A nanobody against a C2 NT-type domain

The starting design is a 115-residue nanobody, modelled lying across several strands and loops of a C2 NT-type domain-containing protein from Rhabditomorpha.

Target sequence, possibly one domain of the protein: MLESRNKRRYLIIDWLWSKMAFLKRKKVKFSVDLQVCNLSDVPLVNAVLFAKIRLLEGGTFDDCTERVEVVRNSCSWSHRSNFCCRITSDPSSGILERCLCRISIRKEQKGGRSFLKLGFVDVNLSEFAGSGVEGCFCTL

Starting nanobody: QVQLVESGGALVQPGGSLRLSCAASGFTFKINNPRWYRQAPGKEREWVAGMNVGSDLISYEDSVKGRFTISRDDARNTVYLQMNSLKPEDTAVYYCNVFSKRAYWGQGTQVTVSS

The predicted pose of the binder on its target:
Amino acid sequence: MLESRNKRRYLIIDWLWSKMAFLKRKKVKFSVDLQVCNLSDVPLVNAVLFAKIRLLEGGTFDDCTERVEVVRNSCSWSHRSNFCCRITSDPSSGILERCLCRISIRKEQKGGRSFLKLGFVDVNLSEFAGSGVEGCFCTL
Amino acid sequence: QVQLVESGGALVQPGGSLRLSCAASGFTFKINNPRWYRQAPGKEREWVAGMNVGSDLISYEDSVKGRFTISRDDARNTVYLQMNSLKPEDTAVYYCNVFSKRAYWGQGTQVTVSS
């Protein structure tokens, strides 16, 4: 049958390429529930801060927290970001490729029409894959 | 321009229920990740509930979990917050929020839970 030969040629190519295609990288979908909890050691007074969240790899997502006033050199946010990302898996090693999410801290400027970037951290979401709830501390 | 308008806030007795609505108008973008916030007098605004664009990831602040339900109607471009078993601690101005290139906020709706 021509259909059988096409499937077999396709499957023979896929067999060689199935050995390569079983080693072929696959994108795995992950659900992310991310919270930027607090920022400590803030040397600012009367500043209003917010965090910007941007997925750099594995999809498109951006978000920001509410504005919070710095009190006693710290601020805390309640915002949670819910999104999905797709992370490539290396089938030969089982290791997930890097999937960066950038968290930037911004200070609101006069009039609320501008901001000053104070710093950022890149969080590798692949390090949290398969773990339930996990926190981390990052240095700007 | 895009506007968000909350409605449904009222005075209600403890144990009561309310349903808040947030309607987008002047819409030139789709609602992606709608959220509800609340602000009690003298307190910071706090996040209450949120969902992603696919509505398959939903989360709640611990104190409202099991009592509040966020939902959306994309055809009407409206987000809801169903609030059951209301407590005096739920008294606040409730805001809806979306982010699309920038943050958009409504003006808020007052919920008062008082005996």
């Amino acid at each position: 049958m021509l259909e059988s030969r096409n499937k077999r040629r396709y499957l023979i190519i896929d067999w060689l390429w199935s050995k390569m295609a079983f080693l072929k990288r696959k994108k795995v979908k992950f659900s992310v529930d991310l919270q930027v909890c607090n920022l400590s050691d803030v040397p600012l007074v009367n500043a209003v801060l917010f965090a910007k969240i941007r997925l750099l790899e594995g999809g498109t997502f951006d978000d920001c927290t509410e504005r919070v006033e710095v009190v006693r050199n710290s601020c805390s946010w309640s915002h949670r970001s819910n999104f999905c990302c797709r992370i490539t898996s290396d089938p030969s090693s089982g290791i997930l490729e890097r999937c960066l999410c950038r968290i930037s801290i911004r200070k609101e400027q006069k009039g609320g029409r501008s901001f000053l970037k104070l710093g950022f951290v890149d969080v590798n979401l692949s390090e949290f894959a398969g773990s339930g709830v996990e926190g981390c501390f990052c240095t700007l | 321009q895009v506007q968000l308008v909350e409605s449904g806030g009222a005075l209600v007795q403890p144990g009561g229920s309310l349903r808040l609505s947030c309607a987008a108008s002047g819409f030139t973008f789709k609602i992606n990740n709608p959220r509800w916030y609340r602000q009690a007098p003298g307190k910071e605004r706090e996040w209450v509930a949120g969902m992603n664009v696919g509505s398959d990831l939903i989360s709640y602040e611990d104190s409202v979990k099991g009592r509040f339900t966020i939902s959306r109607d994309d055809a009407r471009n409206t987000v809801y917050l169903q609030m059951n078993s209301l407590k005096p601690e739920d008294t606040a101005v409730y805001y809806c929020n979306v982010f699309s290139k920038r943050a958009y906020w409504g003006q808020g709706t007052q919920v008062t839970v008082s005996s």

Numbering runs sequentially along each chain, not by an antibody scheme. The binder's R35, in CDR1, forms a salt bridge with target D63. Framework residues Y37, W47 and W105 cover target E66 and S78–R80. In CDR2, N52, L57 and S59 gather around target N82, while F99 in CDR3 rests on target D62–C64.

Nothing here is measured in a lab: the structures are predicted, and each effect is judged from the computed interface. Every candidate carries mutations to the template, the best binder so far, and is compared with it.

1. What does F99→Y do in CDR3? Result: it is predicted to be helpful. The ring still lies on target D62, D63 and C64, and the tyrosine adds a hydrogen bond to target K52. A hydroxyl probably suits this charged patch better than a bare ring edge. Y99 enters the template.

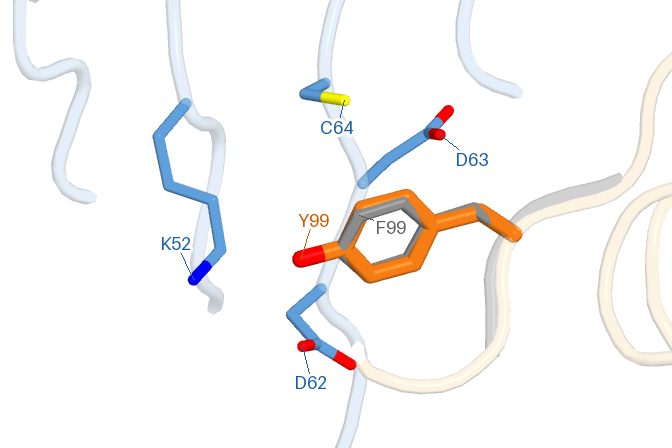
F99→Y beside target K52 and D62–C64, with the old side chain gray, the new one orange and target residues blue. Each close-up shows one of several predicted models, with close polar atoms joined by dashes; the text goes by what most predictions agree on, which may be fewer bonds.

2. How does S55→Q + K101→D fare? Result: this candidate is expected to be a stronger binder. Serine had no lasting contact, whereas the longer Q55 reaches target F83 and C84 and hydrogen-bonds to the C84 backbone. Position 101 has no stable partner before or after. Binder R35 and N52 gain hydrogen bonds, while Y37 and S59 each lose one. Credit cannot be divided between the mutations, and both carry forward.

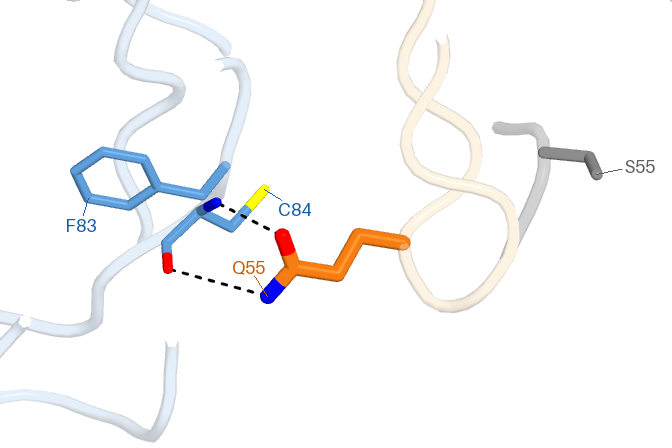
S55→Q near target F83 and C84, with the old binder overlaid on the new pose.

3. What follows from R35→Q + Y99→M? Result: the pair is predicted to be very harmful, and no reliable binding pose emerges. Glutamine lacks the charge that paired R35 with target D63, and methionine removes the ring lying on target D62–C64. Either loss could be responsible.

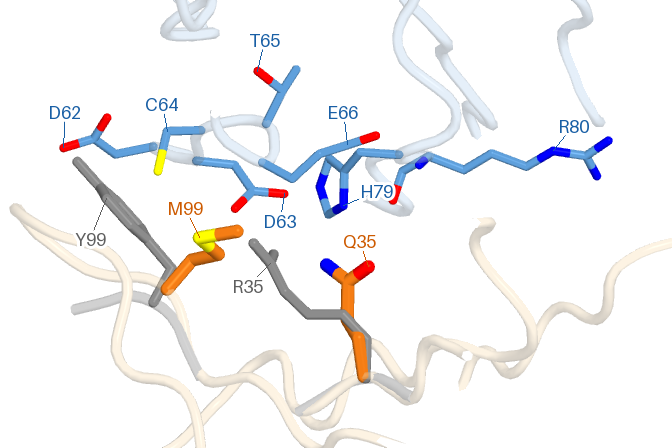
R35→Q + Y99→M placed on the template's pose, near target D62–E66, H79 and R80.

4. What about A103→L in CDR3? Result: a much weaker binder is expected. The alanine only grazes target C64, and with leucine the model cannot place the nanobody with confidence. The spot may lack room for a larger side chain.

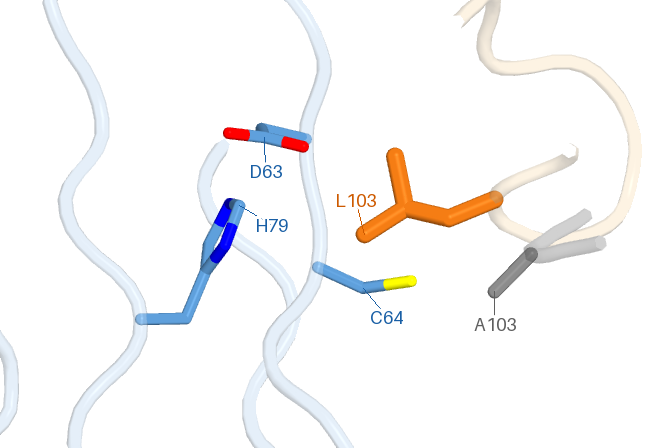
A103→L near target D63, C64 and H79.

5. How does R35→Y + S59→V compare? Result: it is predicted to be strongly harmful, leaving the pose uncertain. Tyrosine cannot form R35's salt bridge with target D63, and valine lacks the hydroxyl with which S59 now bonds to target D33. The two effects cannot be separated.

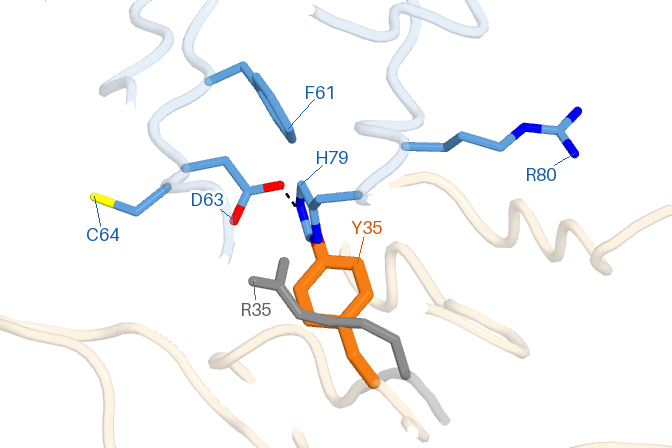
R35→Y among target F61, D63, C64, H79 and R80.

6. What happens with R102→Y? Result: the prediction is that it is helpful. Arginine found no stable partner, but tyrosine lies against target R113, S114 and F115. Next door, binder D101 gains a salt bridge to target K52 and a backbone hydrogen bond to target R67. Trading a positive charge for a ring plausibly lets CDR3 settle on this basic surface. The template takes Y102.

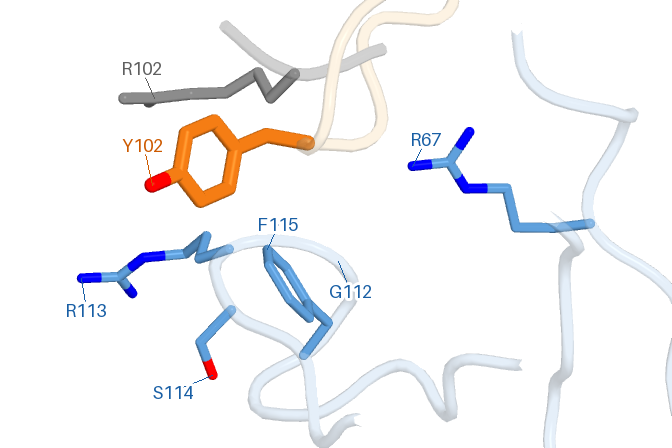
R102→Y near target R67 and G112–F115, with the old binder overlaid on the new pose.

7. Where does N52→S + Y99→S lead? Result: to what is expected to be a far weaker binder. Binder N52 rested on target F61 and bonded to the target's N82 backbone, and serine only brushes both. S99 finds hydrogen bonds to target D63 and C64 but loses target K52 and much of the ring's packing. Shorter side chains seem to cover too little, though neither mutation is isolated.

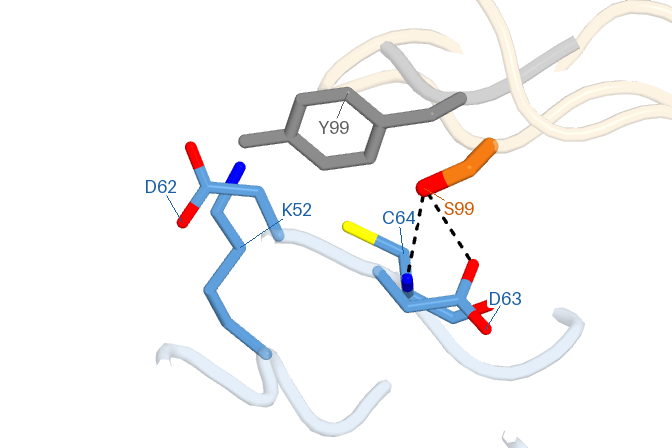
Y99→S beside target K52 and D62–C64.

8. What is the effect of L57→N in CDR2? Result: it is predicted to be very harmful. Leucine sits against target N82 and F83, while asparagine hardly meets them. The two are similar in size, which suggests that the contact depends on a nonpolar surface.

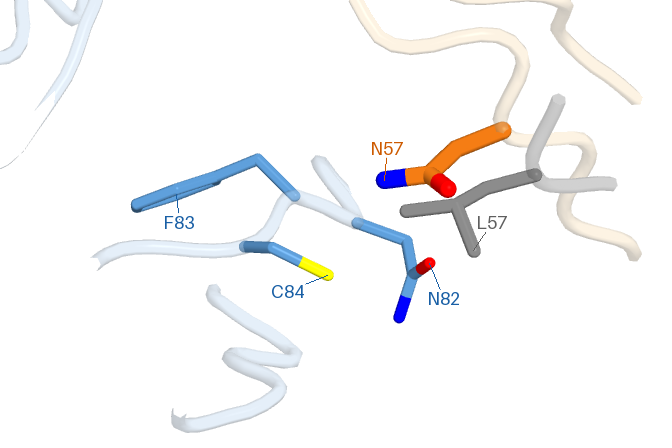
L57→N near target N82, F83 and C84.

9. And L57→F? Result: this candidate is expected to be a much weaker binder. Phenylalanine keeps target N82 and F83 and adds C84, so the contacts do not explain the drop. A flat ring may fit less well than a branched chain.

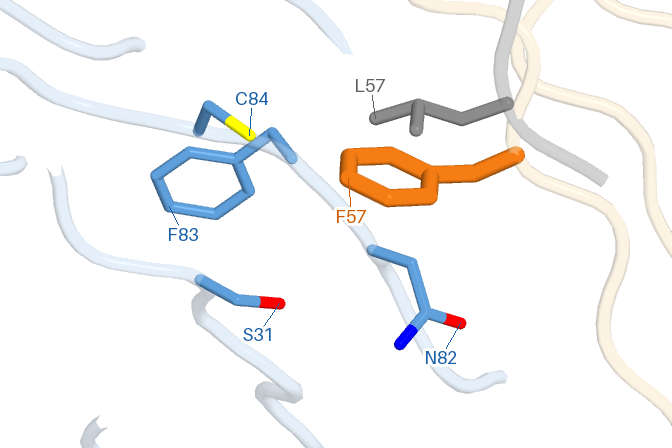
L57→F near target S31 and N82–C84.

10. What does N33→Y do in CDR1? Result: it is predicted to be severely harmful. Asparagine lightly touches target F61 and D62, and with tyrosine no dependable pose is found. A light contact need not mean spare room, and the ring may crowd these residues.

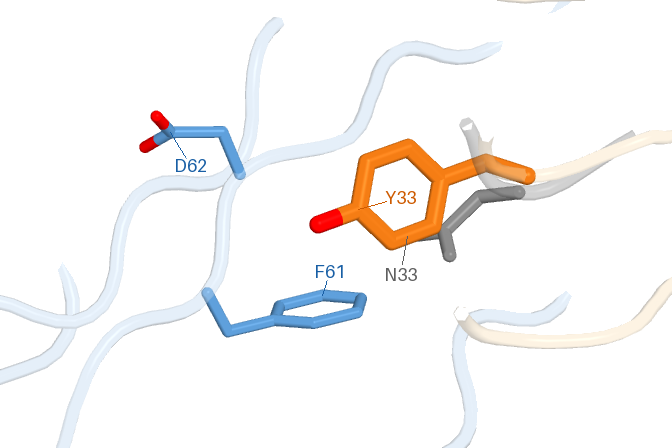
N33→Y placed on the template's pose, beside target F61 and D62.

11. How does L57→Y + Y102→R fare? Result: the candidate is expected to be a far weaker binder, and its placement is uncertain. It replaces the leucine on target N82 and F83 and removes the ring on target R113–F115. Reversing the predicted gain of candidate 6 and putting another ring at 57 probably both contribute.

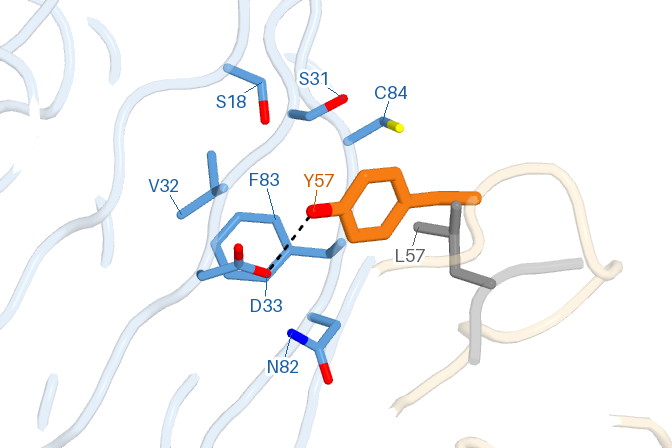
L57→Y near target S31–D33 and N82–C84.

12. What about N33→K? Result: this mutation is predicted to be very harmful. Lysine might seem a match for nearby target D62, yet the model settles on no trustworthy pose. Together with N33→Y, this suggests that the site has little space for anything larger than asparagine.

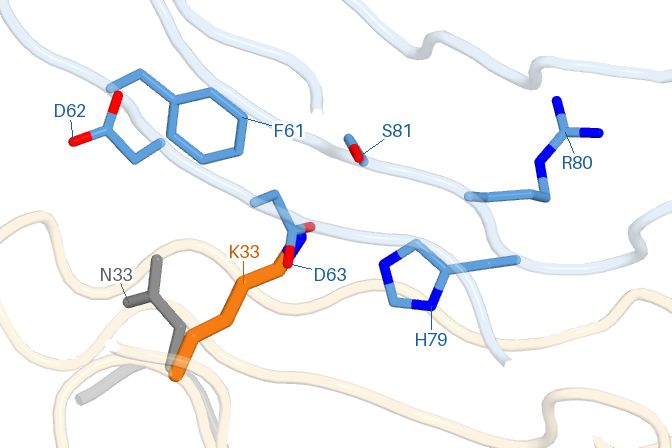
N33→K placed on the template's pose, near target F61–D63 and H79–S81.

13. What does A103→L do now that the template carries Y102? Result: again, a much weaker binder is expected. A103 here makes a backbone-to-backbone hydrogen bond with target G112. Leucine instead leans on target C64, and binder D101 loses its links to target K52 and R67. The added bulk appears to displace CDR3.

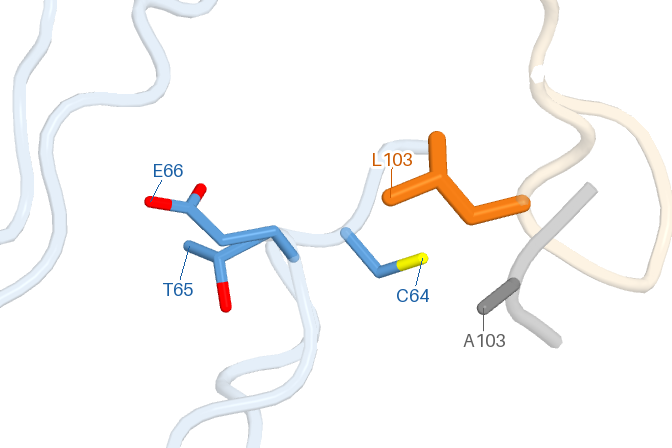
A103→L near target C64–E66, with the old binder overlaid on the new pose.

14. How does L57→H compare? Result: it is predicted to be strongly harmful. Histidine still meets target N82 and F83, though binder Y102 slips off target F115. The contacts say little about why the loss is so large, but a polar ring seems a poor substitute for leucine's aliphatic shape.

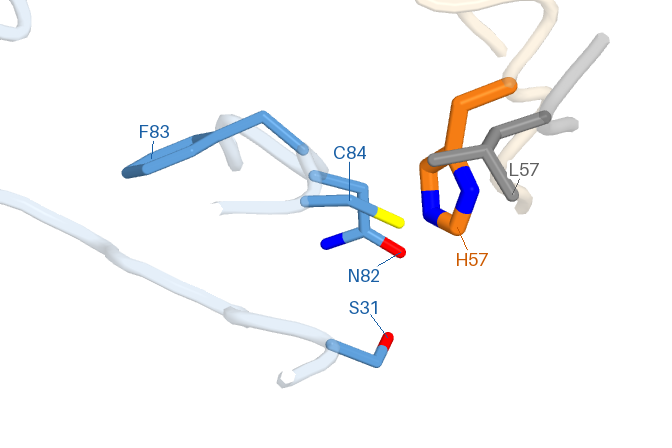
L57→H near target S31 and N82–C84.

15. What follows from S100→R? Result: this is expected to be a far weaker binder. S100's backbone hydrogen bond to target R67 disappears, and arginine finds no replacement. Binder D101 also loses target R67, F115 and a salt bridge to R106. A long, positive side chain may unsettle the loop on this basic surface.

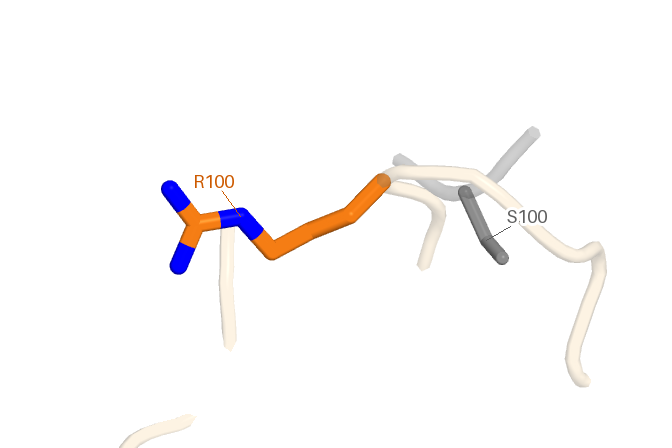
S100→R, with no target residue close enough to be drawn.

16. What happens with R35→P? Result: the mutation is predicted to be very harmful. Proline still touches target H79, but the salt bridge to target D63 and the hydrogen bonds to target C64 and H79 are gone. This single change supports a central role for arginine, although proline may also distort the binder's backbone.

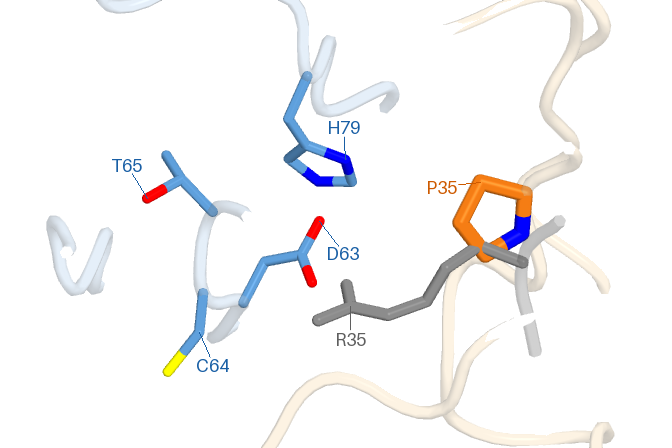
R35→P near target D63–T65 and H79.

17. What does Y102→H do? Result: it is predicted to be harmful. Histidine keeps no lasting hold on target R113–F115, and binder Y99 and D101 both lose target K52. The smaller, more polar ring may offer too little greasy surface to hold the loop down.

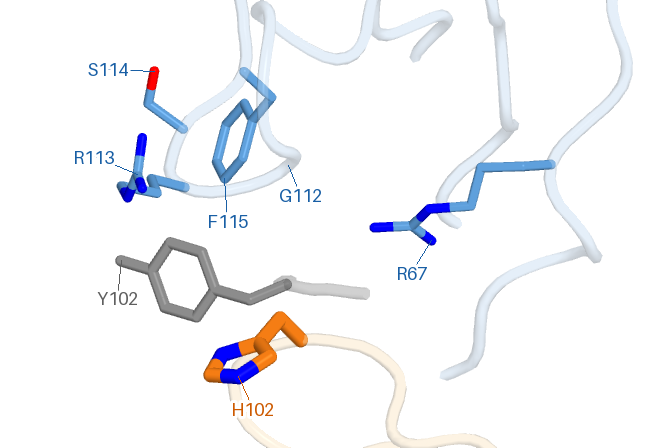
Y102→H near target R67 and G112–F115.

18. How does K30→P + Y102→L fare? Result: this candidate is expected to be a stronger binder. Position 30, in CDR1, has no stable target contact either way. L102 rests on target R113 alone, fewer partners than tyrosine had, and binder W105 regains target E66. The contacts do not clearly explain the gain. Proline might stiffen CDR1, or leucine might fit more neatly, but neither is tested alone. Both are kept.

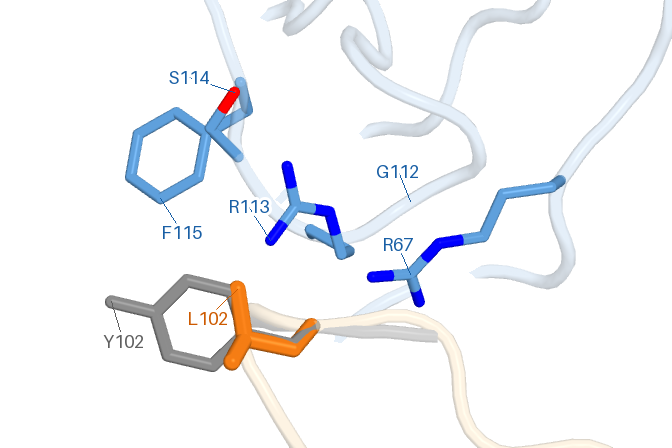
Y102→L near target R67 and G112–F115.

Candidate 18 is the best overall. It carries K30→P + S55→Q + F99→Y + K101→D + R102→L and is expected to be a far stronger binder than the start, with a confidently modelled interface.

Final nanobody: QVQLVESGGALVQPGGSLRLSCAASGFTFPINNPRWYRQAPGKEREWVAGMNVGQDLISYEDSVKGRFTISRDDARNTVYLQMNSLKPEDTAVYYCNVYSDLAYWGQGTQVTVSS

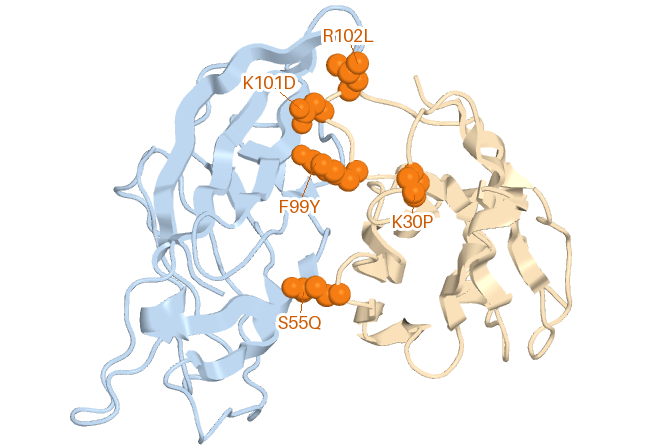
The final complex, with the target pale blue, the binder pale orange and side chains changed from the start as orange spheres.

So what does this target want? At the centre, the predictions favor binder R35 paired with target D63, and tyrosine at 99 covering target D62–C64 while bonding to target K52. Framework Y37, W47 and W105 lie over target E66 and S78–R80, though they are never varied.

In CDR2, the predictions favor leucine at 57 against target N82 and F83. N52 and Q55 bond to the target backbone alongside it, but the evidence for each comes from paired mutations. In CDR3, they favor a hydrophobic residue at 102 on target R113, either tyrosine or, with P30, leucine. D101, also introduced in a pair, complements target K52 and R106.

The predictions argue against enlarging binder N33, S100 or A103, replacing R35, putting a ring or asparagine at 57, and placing arginine or histidine at 102.